# Changing a minibinder against bacterial thioredoxin

The binder covers a patch of bacterial thioredoxin made mostly of loops, where a tryptophan, a proline and several aliphatic side chains lie among arginines. The effects described here, like the structures, come from a prediction model and may not hold for real binding.

Target sequence: MKKLTFILAALWGAIPALAADSAALPRFINLGAGKCIPCKQMTPVRQAIQTEYAGQVEVVFIDVWENRGAGKQYGIRLIPTQIITDASGRELYRHEGYWPKEAVVAKMKELGLELKSPAEAAEAKDKA

Starting binder, 64 residues: MEVEVNGVIFFLEKEPGEYYVDAFHKNNVYLLGEFPEKIVLEALKKGDYSVLFEKLEEVKREAQ

At the start, V29 and L31 on the binder's fourth strand form backbone hydrogen bonds with target I79 and R77. Binder D22 hydrogen-bonds to target W65 and, like binder E13, forms a salt bridge with target R68. Each mutant is made from the baseline, the best design so far, and compared with it.

## F11→Y + V59→T

This mutant is a better predicted binder and becomes the baseline. On the second strand, F11 has no steady contact, whereas tyrosine rests against target W65. In the second helix, V59 only grazes target R77, while threonine packs against it. Either new contact could account for the gain.

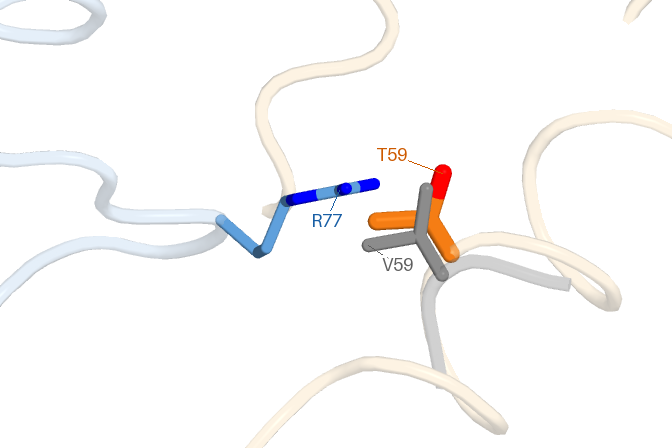
V59→T beside target R77, with the old side chain gray, the new one orange and target residues blue. The close-ups each come from a single predicted structure, whose polar contacts are dashed; a bond that most other predictions lack is treated as absent in the text.

## N28→Q + L31→M

Computed binding drops sharply. Both amides at position 28, on the fourth strand, touch target L78. L31 reaches target V64, I76, R77, L78 and I79, but methionine misses the last two, and binder E34 loses its salt bridge to target K72. The unbranched chain may fill the site less well.

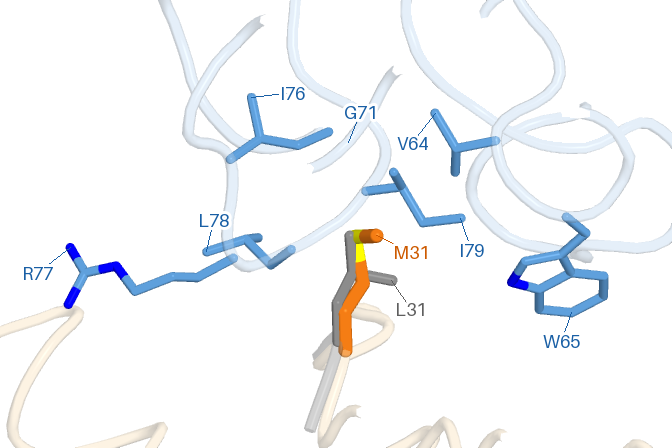
L31→M among target V64, I76, R77, L78 and I79.

## Y11→E + L31→V

The mutant is far inferior by the score, and the model cannot place it confidently. The changes remove the ring beside target W65 and shorten the side chain facing target V64 and I79. Either could be costly.

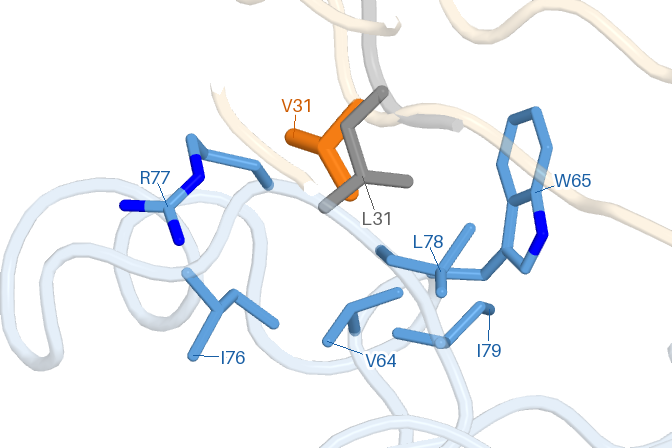
L31→V near target V64, I76 and I79.

## Y11→E + D22→H

Binding is much less likely, by the model, again without a reliable structure. Both replaced residues contact target W65, and histidine also removes the third-strand negative charge that pairs with target R68.

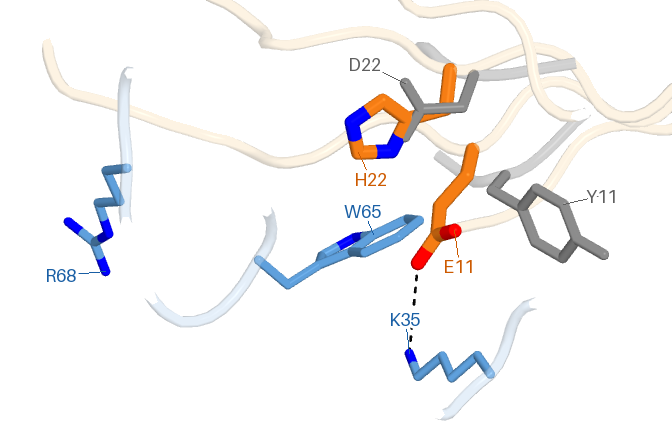
D22→H + Y11→E near target K35, W65 and R68.

## D22→W + V29→W

This pair is predicted to destabilize the complex greatly. W22 touches target V64, W65 and I79 but gives up aspartate's hydrogen bond and salt bridge. W29 keeps its backbone bond while trading target P38 for W65. Binder L31 stops packing against target I76 and R77, suggesting that the bulky rings disturb the fit.

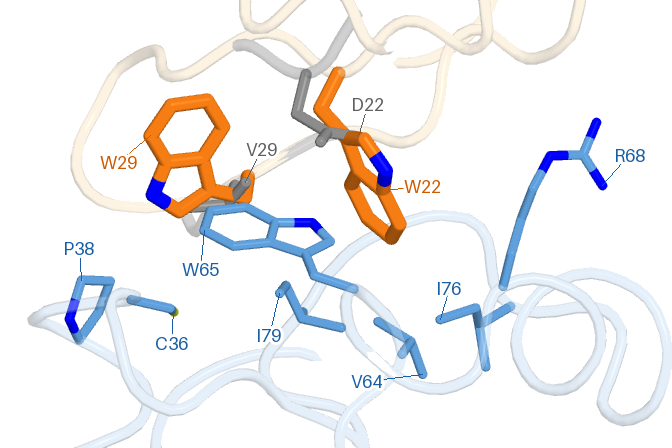
V29→W + D22→W with target C36, P38, W65, R68 and I79.

## L31→T + E34→L

The result is a far poorer predicted binder, with an uncertain placement. Threonine brings a short, polar side chain to a largely nonpolar site, and leucine cannot replace E34's salt bridge to target K72. Their effects cannot be separated.

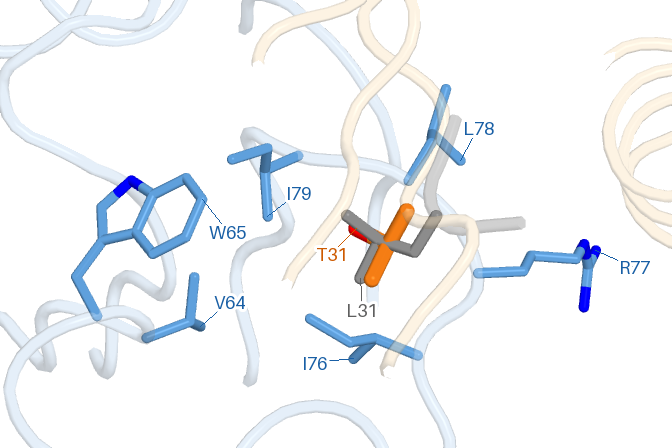
L31→T near target V64, I76 and I79.

## T59→Y

Computed binding goes down steeply. Tyrosine still packs against target R77 and even adds a hydrogen bond to it involving the backbone, so the contacts do not explain the loss. This helix position may simply suit a smaller residue.

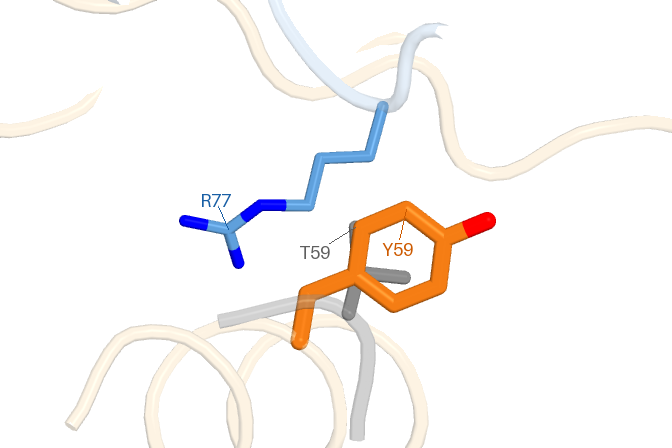
T59→Y beside target R77.

## Y11→H + F24→Y

By the score, this mutant is markedly inferior. Histidine still meets target W65, and tyrosine, on the third strand, still meets target P38. However, the salt bridge to target R68 passes from binder D22 to E15, which may be a poor exchange.

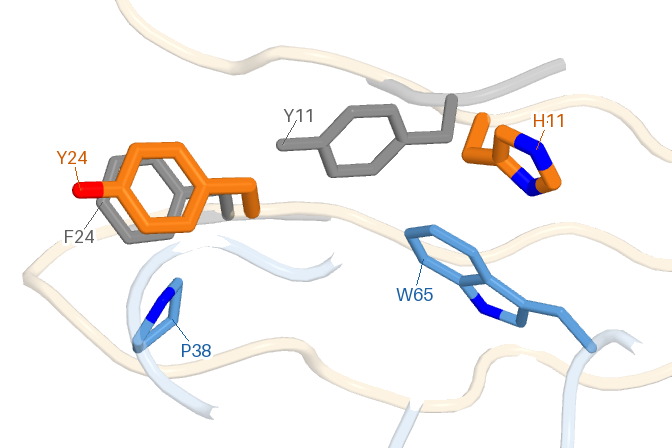
F24→Y + Y11→H with target P38 and W65.

## D22→Y

This single change is predicted to destabilize the complex strongly. Tyrosine lies against target W65 but loses the hydrogen bond to it and the salt bridge to target R68, which binder E15 takes up. Packing alone apparently cannot replace aspartate's polar bonds.

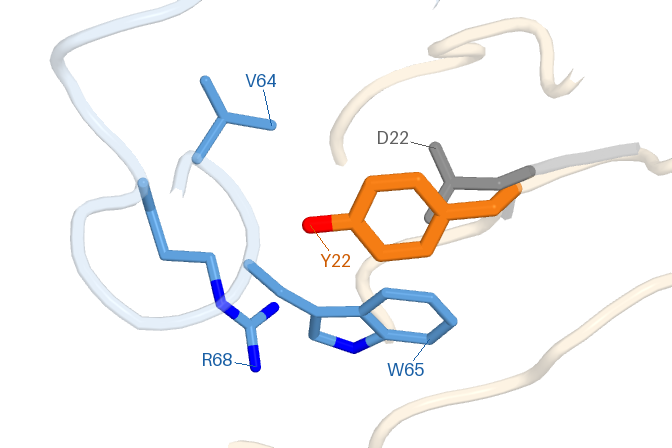
D22→Y near target V64, W65 and R68.

## E13→A + F24→Q

Computed binding goes up, and both changes enter the baseline. Alanine, on the second strand, gives up E13's salt bridge and only brushes target R68. Glutamine preserves the contact with target P38, while binder N27 loses its hydrogen bond to target Q41. These contacts do not explain the gain, but they suggest that E13's salt bridge is dispensable.

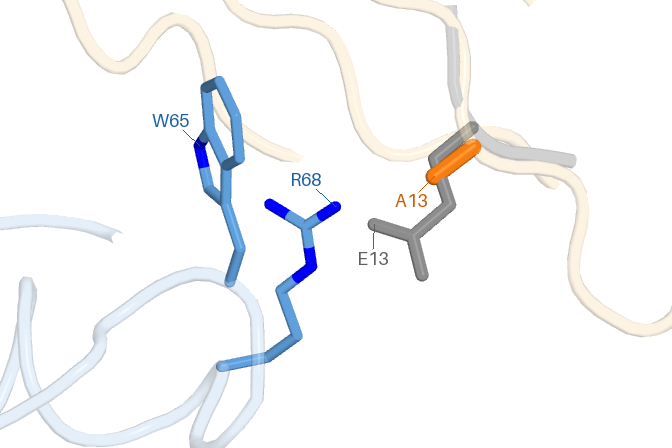
E13→A near target W65 and R68.

## N28→D + L31→I

The model finds this mutant far less likely to bind. Aspartate keeps the contact with target L78, though it adds a charge beside that nonpolar residue. Isoleucine retains the backbone bond but misses target V64 and I79, and binder T59 loses touch with target R77. Branching nearer the backbone may limit isoleucine's reach.

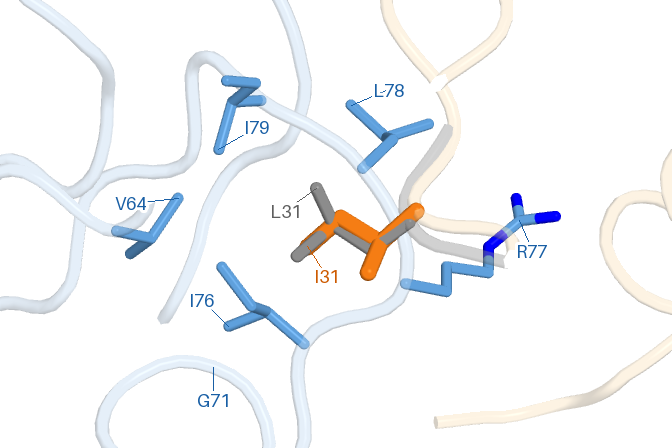
L31→I among target V64, I76, R77 and I79.

## Y11→E

On its own, this change gives a much poorer predicted binder. Glutamate finds no steady partner in place of target W65. Binder D22 also cedes its salt bridge with target R68 to E15, and binder L31 loses target V64, so tyrosine may help position the surrounding interface.

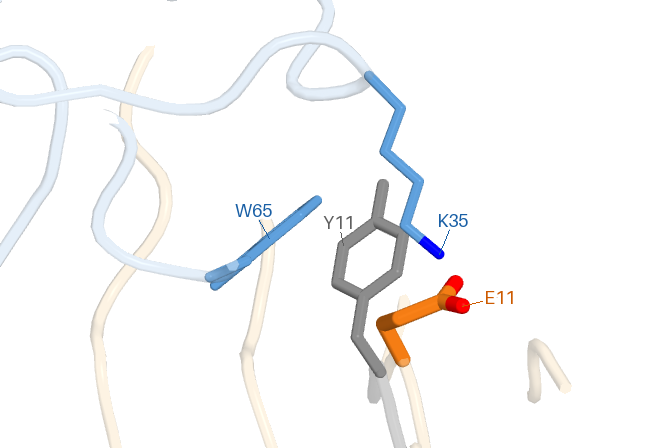
Y11→E near target K35 and W65.

## Y11→S

Computed binding again falls a long way. Serine is too short to maintain the contact with target W65. Since it is uncharged, the likely problem it shares with glutamate is the missing aromatic ring.

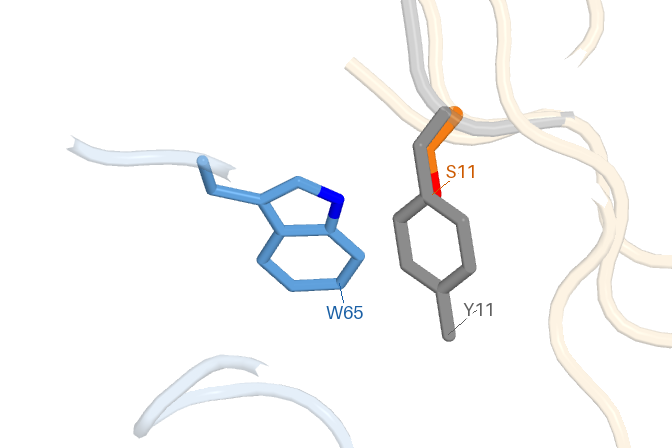
Y11→S beside target W65.

## E62→I

This change is predicted to stabilize the complex and joins the baseline. In the binder's terminal loop, glutamate packs against target R77, whereas isoleucine makes a hydrogen bond to it involving the backbone. Binder Q64 now packs against target R77 and E96, so the benefit may come from repositioning the tail.

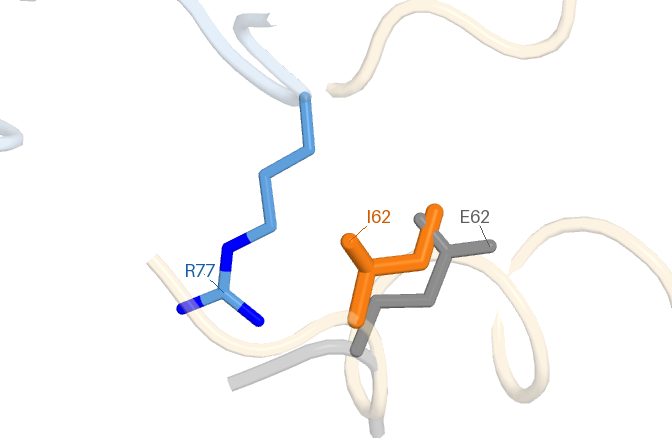
E62→I beside target R77.

## L31→G

The glycine mutant is far inferior by the score. The backbone bond to target R77 survives, but packing against target V64, I76, R77 and I79 disappears, as does binder Q64's packing. Strand pairing seems insufficient without leucine's side chain.

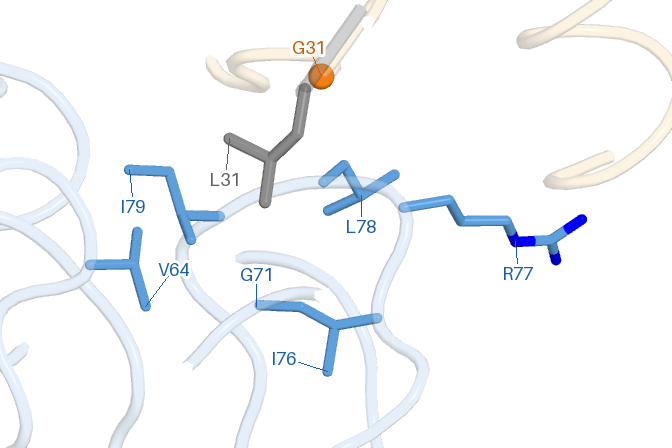
L31→G among target V64, I76, R77 and I79.

## D22→E + I62→A

Together these make a far poorer predicted binder. Glutamate touches target W65 but reproduces neither of aspartate's polar bonds, suggesting that length matters as well as charge. Alanine keeps the hydrogen bond to target R77 and packs against it, yet binder K60 loses its own bond there. Binder Q24 and V29 both leave target P38.

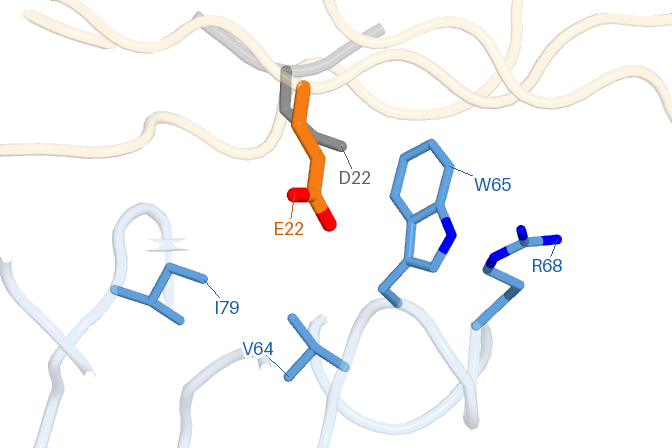
D22→E near target V64, W65, R68 and I79.

## Y20→N + V29→P

Binding becomes much less likely, by the model, and no trustworthy arrangement emerges. Asparagine removes the third-strand ring that lies against target R68. Proline lacks a backbone NH and fits strands poorly, so it may break the pairing with target I79.

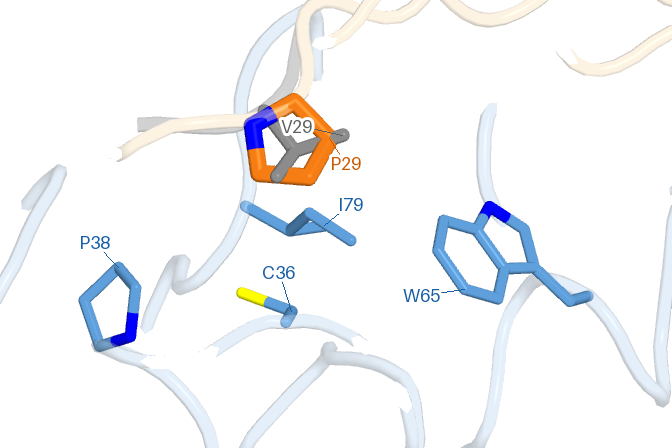
V29→P near target C36, P38 and I79.

## What the predictions favor

The best design carries F11→Y + E13→A + F24→Q + V59→T + E62→I. It is a far better predicted binder than the start, with a confidently modelled interface.

Final binder: MEVEVNGVIFYLAKEPGEYYVDAQHKNNVYLLGEFPEKIVLEALKKGDYSVLFEKLEETKRIAQ

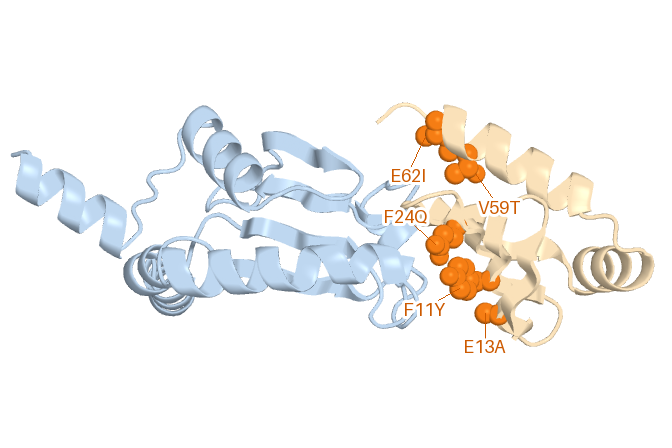
The final complex, with the target pale blue, the binder pale orange and side chains that differ from the start as orange spheres.

The predictions favor a binder strand paired with target R77 and I79. Binder position 29 keeps a compact valine against target C36, P38 and I79, and position 31 a leucine reaching target V64, I76 and I79. Every mutant altering either fares much worse, although only L31→G is tested alone.

Around target W65 and R68, the model prefers tyrosine at binder position 11 and aspartate at 22, which bonds to both, with Y20 resting against R68. Near target R77, it favors a small residue such as threonine at binder position 59 and isoleucine at 62, with binder Q64 hydrogen-bonding to target G75 and R94.

The changes to avoid, by these predictions, are a small or acidic residue at binder position 11, a bulky ring at 22 or 59, and loss of the side chain at 31.